# Minibinder against an *Adlercreutzia* 4'-phosphopantetheinyl transferase superfamily protein

Target, 4'-phosphopantetheinyl transferase superfamily protein (*Adlercreutzia*): MTSAGSPEGEVLMVLPEGLALSKGERAALRRLSPRLGLPDEAPPPSWESDAVLLLKRHLLRRSGGREIRRTTEGKPFIDGQPFFWSLSHDPSLVCAAVAPTAVGIDVEPVAPVTDAAMAALCRVVPQRWARWVMGASEGRARALRFARAWTTAEAALKAMGVGFSHDGVELAGWGGEWLSRGRIVNGCMISVVTRGALLLRWRFVSRTPSGRVGLFSEERGA

Starting binder: MRISRRDLEHHIRLLSRYAPLYARRLGVSSSLTVERSREGGRVIITLIVRVGDEVIEETLELDPDS

Backbone model:
Amino acid sequence: MTSAGSPEGEVLMVLPEGLALSKGERAALRRLSPRLGLPDEAPPPSWESDAVLLLKRHLLRRSGGREIRRTTEGKPFIDGQPFFWSLSHDPSLVCAAVAPTAVGIDVEPVAPVTDAAMAALCRVVPQRWARWVMGASEGRARALRFARAWTTAEAALKAMGVGFSHDGVELAGWGGEWLSRGRIVNGCMISVVTRGALLLRWRFVSRTPSGRVGLFSEERGA
Amino acid sequence: MRISRRDLEHHIRLLSRYAPLYARRLGVSSSLTVERSREGGRVIITLIVRVGDEVIEETLELDPDS
Repeated sequence: MTSAGSPEGEVLMVLPEGLALSKGERAALRRLSPRLGLPDEAPPPSWESDAVLLLKRHLLRRSGGREIRRTTEGKPFIDGQPFFWSLSHDPSLVCAAVAPTAVGIDVEPVAPVTDAAMAALCRVVPQRWARWVMGASEGRARALRFARAWTTAEAALKAMGVGFSHDGVELAGWGGEWLSRGRIVNGCMISVVTRGALLLRWRFVSRTPSGRVGLFSEERGA
Repeated sequence: MRISRRDLEHHIRLLSRYAPLYARRLGVSSSLTVERSREGGRVIITLIVRVGDEVIEETLELDPDS
């Protein structure tokens, strides 16, 4: 029986409390790093970098590919991958999106809006998004709108690739070819930009203290 | 304005991504400079973002709790 509903995307989320690796597990994961497309500068070990590697290992296994490579622009990919994917990380939250169509994800903490940050936003997003952010008169309300606009712009960049136009991106709940859905997790705004409407399944990745890897926590949400 | 260390680190990361993207669109260079100084026990952070001839400079006070 095939479903007549919308195609599905998946958002995998790793929280600091959800990832507890032993020294041996960390070492084993890091021995895989040459195949996981690490950037030229390897950061010191941290839960954030461990979570990134764990998600990349998951994506590589899911693809059936041999390694994660990078384009000349530095964008990670897997030869012959049967899905689109995007990854974003922050010291508070690491996420990946997987979808049957173009997808981008971005994660940023919800933080007070500085003058420099606002000036940057005005250069990156359409003017109407900047006005929407400035239209909020409250500290937290403006911080939320800023994070939403910024993460949508970054996610759109990833979904569309080099040379995209922000004019083609719509915030969640608006029409258009590209849709943005947002969610707040652990003080961070997550925006996922997809081509067309997808049912998004939001899943937490976790490990038990027993050291087993790959267990997912119970899915929460609509 | 006053800012926590966590929020400062976030804004530095944000500006570090913004400046190269904007500079590439304009065919110019970019830089981000973060300077720290003290004024009477207060820690002052100066952020200087340069994209070609365009300069954004902002001073912030670092929250002593961070």

Nothing on this page was measured at the bench: the structures are computed, and so is every effect on binding.

## Strand 3 and the outer side of helix 1

The first mutant carried E54H, on the binder's strand 3. In the incumbent, at this point the starting design, E54 formed a salt bridge with the target's R123. Once E54H was considered, binding was expected to decrease sharply relative to the incumbent, which stayed in place. The model could not settle on a trustworthy position for H54, so its contacts can't be read. A likely reason is charge: histidine is mostly neutral and makes a poor substitute for an acid facing an arginine.

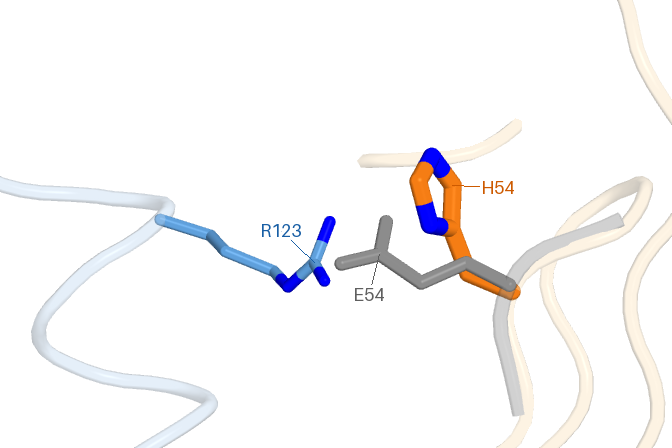
Close-up of E54H, with the old side chain in gray, the new one in orange and the target's R123 in blue. Throughout, dashed lines are the polar contacts of just the one model drawn; the description keeps to bonds found in a majority of the models.

The next mutant carried E9R, on binder helix 1. E9 had no steady contact with the target. In terms of binding, E9R was predicted to be an improvement over the incumbent, and it was carried forward. R9 made no steady target contact either. The one gain was elsewhere, a hydrogen bond between the binder's E58 and the target's T114. The contacts offer no clear explanation for the benefit.

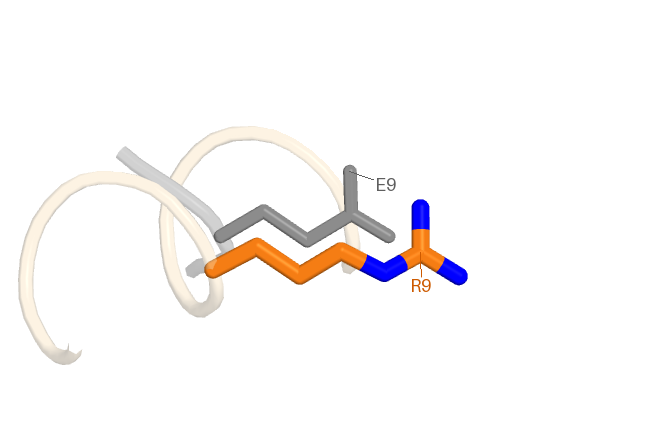
Close-up of E9R, where no target residue is close enough to be drawn.

L60G came next, on strand 3. L60 made only a light contact with the target's T114. Binding after L60G was predicted to be far weaker, and the incumbent stayed. G60 had no steady contact. The binder's R13 also gave up a salt bridge with the target's E108, and E58 its hydrogen bond to T114. Glycine has no side chain to fill leucine's space, which may have unsettled the neighbors; the light contact alone hardly accounts for so large a drop.

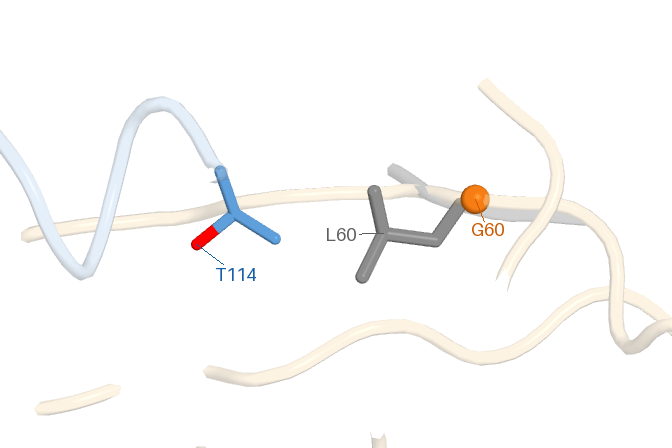
Close-up of L60G beside the target's T114.

## The greasy face of helix 1

This mutant combined two helix 1 swaps, L14M and L15A. L14 had packed against the target's F146 and W150, and L15 against its A116. When introduced into this binder, the pair was predicted to impair binding badly, so the incumbent was kept. Neither new side chain was placed with any confidence. Alanine's small size may have left space unfilled near A116, but the two swaps were not tested apart.

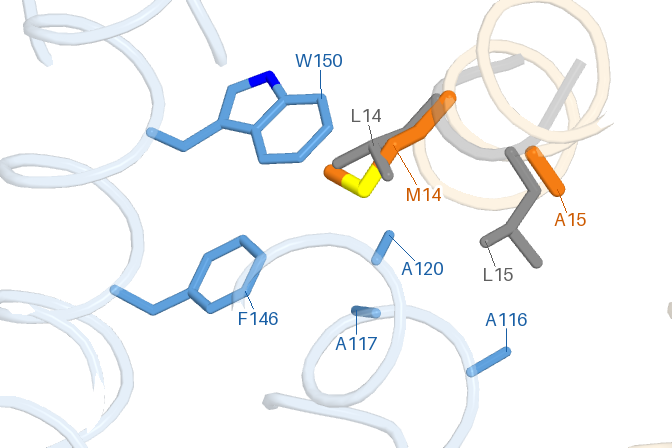
Close-up of L14M and L15A with the target's A116, A117, A120, F146 and W150.

Y22L followed, further along the same helix. Y22 lay against the target's R123. Once Y22L was considered, binding was expected to decrease relative to the incumbent, which was retained. L22 still touched R123, but other contacts moved: the binder's Y18 left the target's A120 and V124 and instead packed on and hydrogen-bonded to E154, while R13 dropped its salt bridge with E108. Leucine lacks the aromatic ring that tyrosine can lay against an arginine, a plausible reason for the loss.

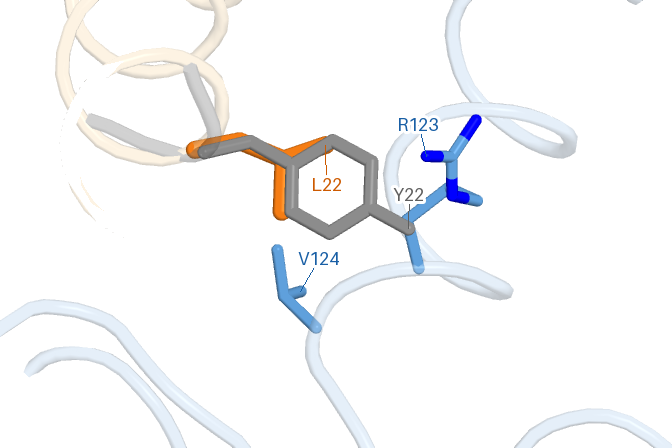
Close-up of Y22L with the target's R123 and V124.

## Around T114 and R123

E58K was a strand 3 swap at a busy position. E58 hydrogen-bonded to the target's T114 and, through its side chain, to the backbone of D115 and A116. It also packed on all three, despite sitting near the like charge of D115. In terms of binding, E58K was predicted to be a large step backward from the incumbent, which stayed. K58 had no reliable placement. Probably lysine could not replace the acid's hydrogen bonds, even though its positive charge might have suited D115.

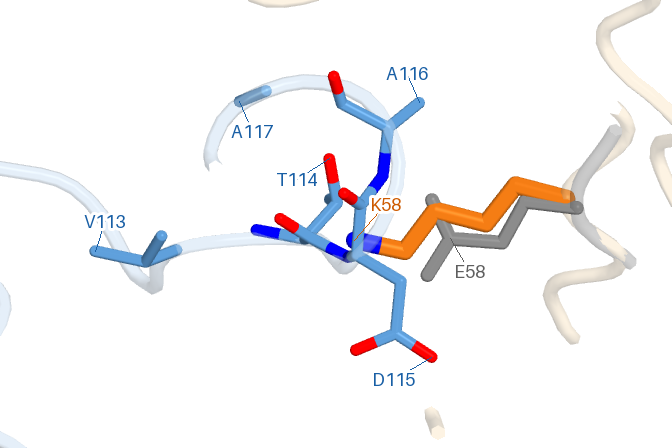
Close-up of E58K, laid onto the earlier design's pose, with the target's V113, T114, D115, A116 and A117.

The next mutant paired Y22L with V55T. Y22 packed on the target's R123, while V55, on strand 3, only grazed it. Binding after the two swaps was predicted to be far weaker, and the incumbent stayed. L22 kept its contact with R123, T55 had none, and the binder's E58 no longer packed on A116. Y22L alone had been predicted to cost less, so V55T seems to have added to the damage, perhaps because threonine is more polar than valine.

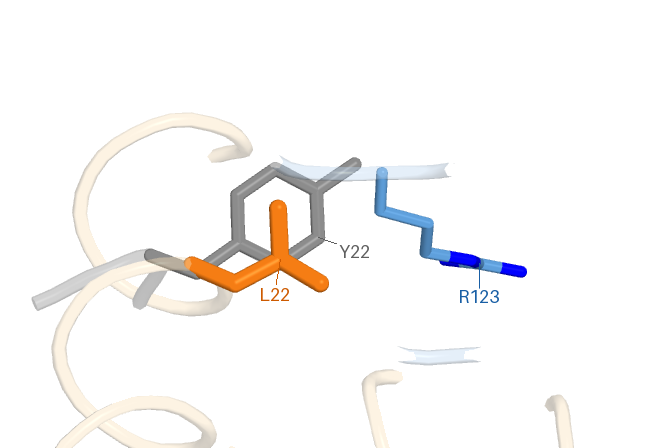
Close-up of Y22L with the target's R123.

H11F and V55E were then tried together. On helix 1, H11 packed on the target's T114 and its side chain hydrogen-bonded to the backbone of P112; V55 brushed R123. When introduced into this binder, the pair was predicted to impair binding severely, and the incumbent held. Neither F11 nor E55 could be placed with confidence. Phenylalanine cannot make histidine's hydrogen bond, which may have contributed, but V55E could equally be to blame.

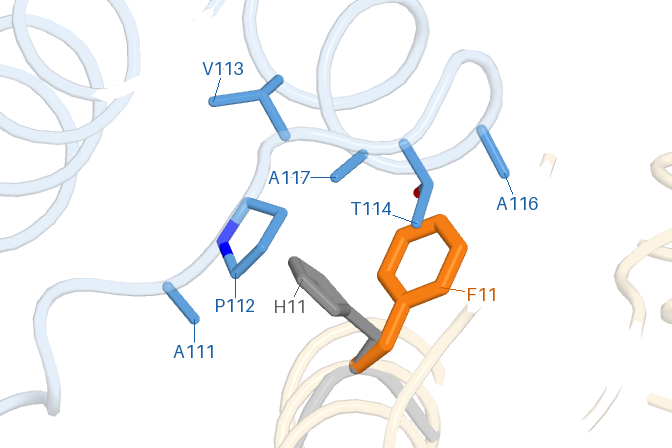
Close-up of H11F, laid onto the earlier design's pose, with the target's A111, P112, V113, T114, A116 and A117.

## Helix 1 near E154, and back to H11

P20R and L21R sat side by side on helix 1. P20 had no steady target contact, and L21 only skimmed the target's L157. Once both swaps were considered, binding was expected to increase relative to the incumbent, and the mutant took its place. R21 formed a salt bridge with the target's E154, while R20 touched nothing steadily. That new pairing of opposite charges may have helped, but the test does not separate it from any effect of P20R.

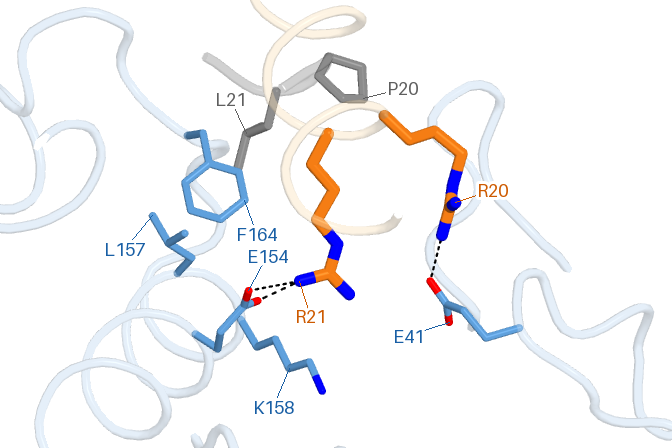
Close-up of P20R and L21R with the target's E41, E154, L157, K158 and F164.

Another mutant joined H11F to L15E, both on helix 1. H11 still hydrogen-bonded to the backbone of the target's P112 and packed on T114; L15 packed on A116. In terms of binding, the pair was predicted to be a large step backward from the incumbent, which was kept. The model gave no dependable position for either new side chain. A charged glutamate is a poor match for a greasy spot beside an alanine, though H11F may share the blame.

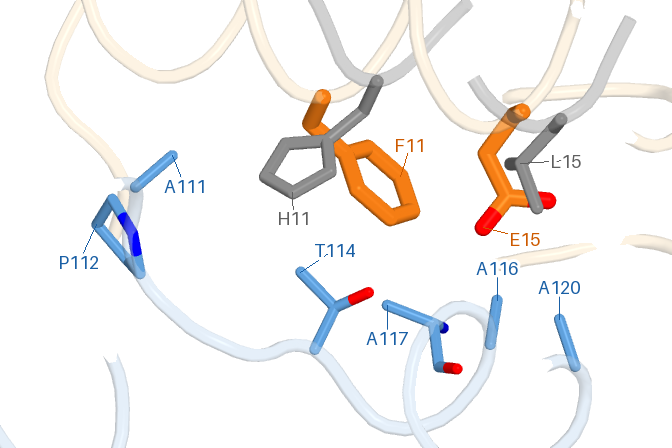
Close-up of H11F and L15E with the target's A111, P112, T114, A116, A117 and A120.

## Strand 3 and the end of helix 1

E58A and L60K were made together on strand 3. E58 held its hydrogen bonds to the target's T114 and to the backbone of D115 and A116, and L60 lightly touched T114. Binding after these swaps was predicted to be far weaker, so the incumbent stayed. A58 had only slight contact with D115 and A116. K60 did pack on T114, but the binder's M1 came away from T114 and Y18 from W150. Alanine is too small and nonpolar to replace glutamate's hydrogen bonds, a likely part of the loss.

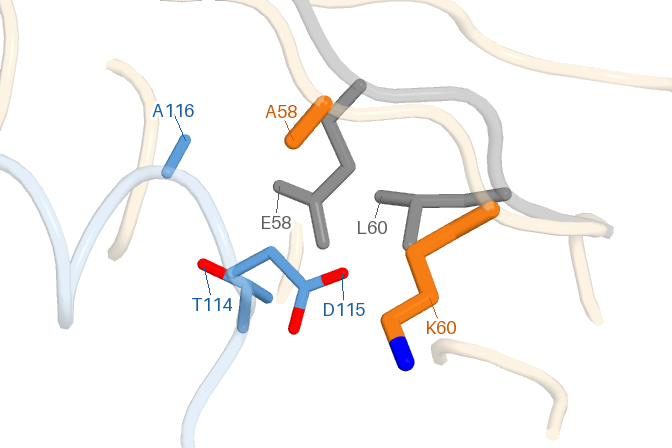
Close-up of E58A and L60K with the target's T114, D115 and A116.

I56L was a smaller change on the same strand. I56 packed on the target's A116, A119 and R123. When introduced into this binder, I56L was predicted to have almost no effect on binding, and the incumbent was kept. L56 touched only A119. Nearby, the binder's Y22 gained a hydrogen bond to R123, while E54 stopped packing on R123 and E58 on D115. Isoleucine and leucine are close in size and equally greasy, which probably explains the near tie.

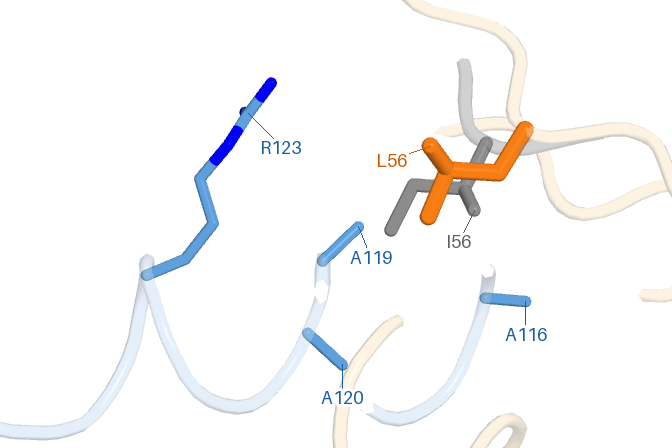
Close-up of I56L with the target's A116, A119, A120 and R123.

The next mutant combined R25V, near the end of helix 1, with E54V on strand 3. R25 packed on the target's G163 and S165; E54 packed on R123 and held a salt bridge with it. Once both swaps were considered, binding was expected to decrease relative to the incumbent, which remained. V25 just grazed F164, and V54 still packed on R123 but without the salt bridge. Valine offers no charge at either position, a probable factor, though the cost cannot be divided between them.

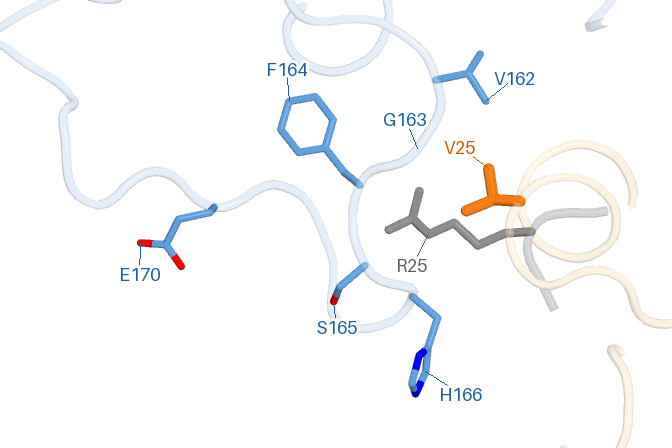
Close-up of R25V with the target's V162, G163, F164, S165, H166 and E170.

## The aromatic spot by W150, and its surroundings

Y18F removed a single hydroxyl from helix 1. Y18 packed on the target's A120, R123, V124 and W150, and hydrogen-bonded to R123. In terms of binding, Y18F was predicted to be an improvement over the incumbent, and it became the new one. F18 kept all four packing contacts without the hydrogen bond, and the binder's E54 no longer packed on R123. Phenylalanine, being less polar, may simply be easier to bury in this greasy spot.

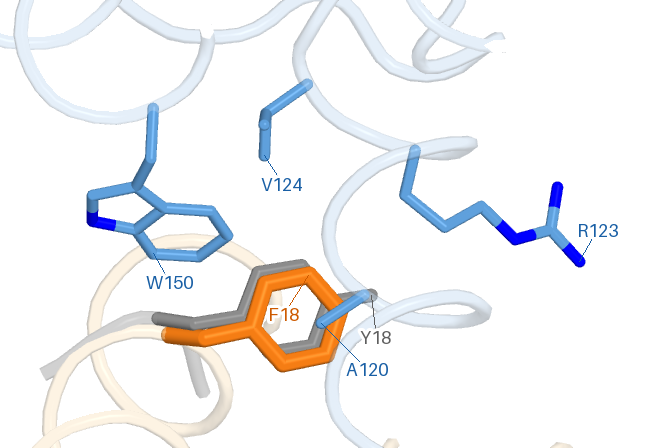
Close-up of Y18F with the target's A120, R123, V124 and W150.

H10D and F18I then went in together on helix 1. H10 packed on the target's P109, and F18 on A120, R123, V124 and W150. Binding after the two swaps was predicted to be far weaker, and the incumbent stayed. D10 still met P109. I18 kept A120, V124 and W150, and exchanged R123 for F146. Around them, the binder's R17 gained a salt bridge with D106 and packing on W150, L15 moved from A116 to A117, H11 left A116 and R21 left F164. Losing the aromatic ring at 18 is a reasonable suspect, but H10D was not tested separately.

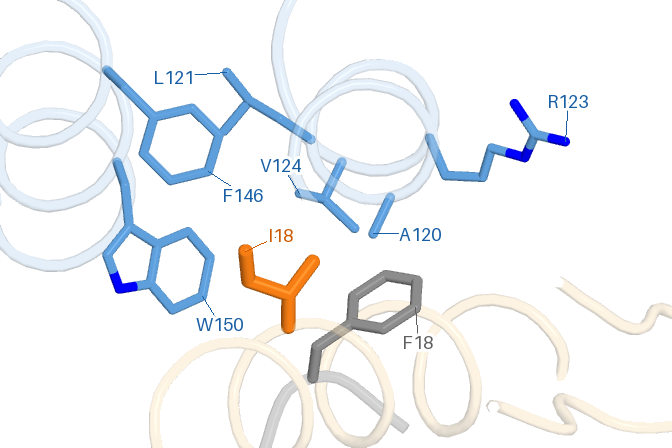
Close-up of F18I with the target's A120, L121, R123, V124, F146 and W150.

R25K tested a gentler change at the end of the helix. R25 packed on the target's G163 and F164, and its side chain hydrogen-bonded to the backbone of F164. When introduced into this binder, R25K was predicted to leave binding about level, and the incumbent was kept. K25 formed a salt bridge with the target's E170 in place of the old contacts. Both side chains are positively charged, which may be why one could stand in for the other.

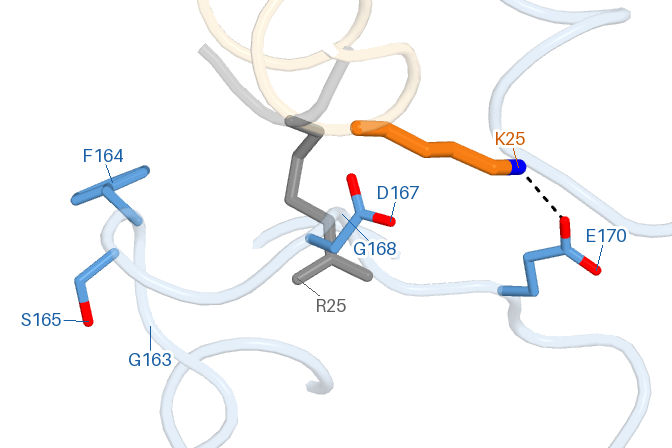
Close-up of R25K with the target's G163, F164, S165, D167, G168 and E170.

A further mutant paired R9E with R21L, both on helix 1. R9 had no steady target contact; R21 held a salt bridge with the target's E154 and packed on F164. Once both swaps were considered, binding was expected to stay about level with the incumbent, which was kept. E9 touched nothing steadily, and L21 still packed on F164. The binder's R17 picked up a salt bridge with E154, and R25 packed on S165. With R17 supplying a positive charge to E154, the loss of R21's may have mattered less.

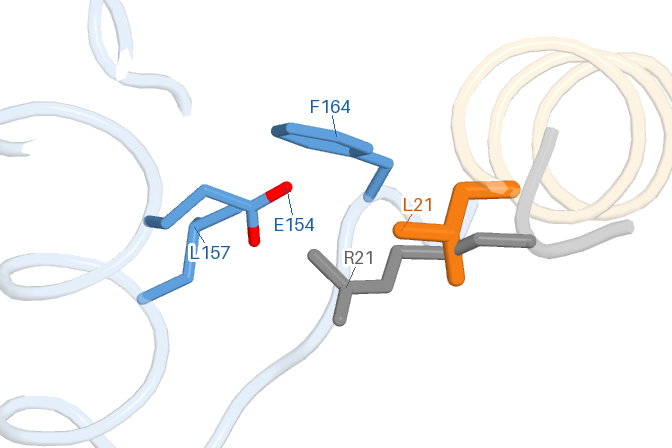
Close-up of R21L with the target's E154, L157 and F164.

The best design overall was therefore the Y18F mutant, which also carries E9R, P20R and L21R. It is predicted to bind far more strongly than the starting binder.

Best binder: MRISRRDLRHHIRLLSRFARRYARRLGVSSSLTVERSREGGRVIITLIVRVGDEVIEETLELDPDS

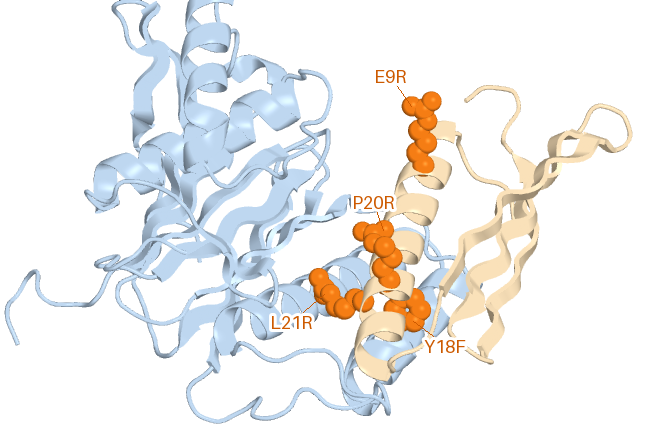
The whole final complex, with the target in pale blue, the binder in pale orange and the side chains that differ from the start as orange spheres.

## What this target wants from a binder

On strand 3, the predictions favor glutamate at 58, hydrogen-bonded to the target's T114 and to the backbone of D115 and A116. Lysine there was costly, as was alanine when paired with L60K. They also favor an acid at 54 to face R123, and leucine rather than glycine at 60. Position 56 needs a greasy side chain, and isoleucine and leucine looked interchangeable.

On helix 1, the predictions favor aromatic rings: phenylalanine over tyrosine at 18, among A120, R123, V124 and W150, and tyrosine over leucine at 22, against R123. L14, L15 and H11 are best left alone, although their swaps were only ever tested in combinations.

Near the end of the helix, a positive charge at 25 is favored, and arginine and lysine did about equally well. One within reach of E154 looks useful, but it need not come from 21. The gains with E9R and with the P20R and L21R pair are less well explained, since reversing 9 and 21 together cost little.

The main things to avoid are losing the acids at 54 and 58, trimming the greasy contacts, and placing a charge at 15, with the caution that L15E was tested only alongside H11F.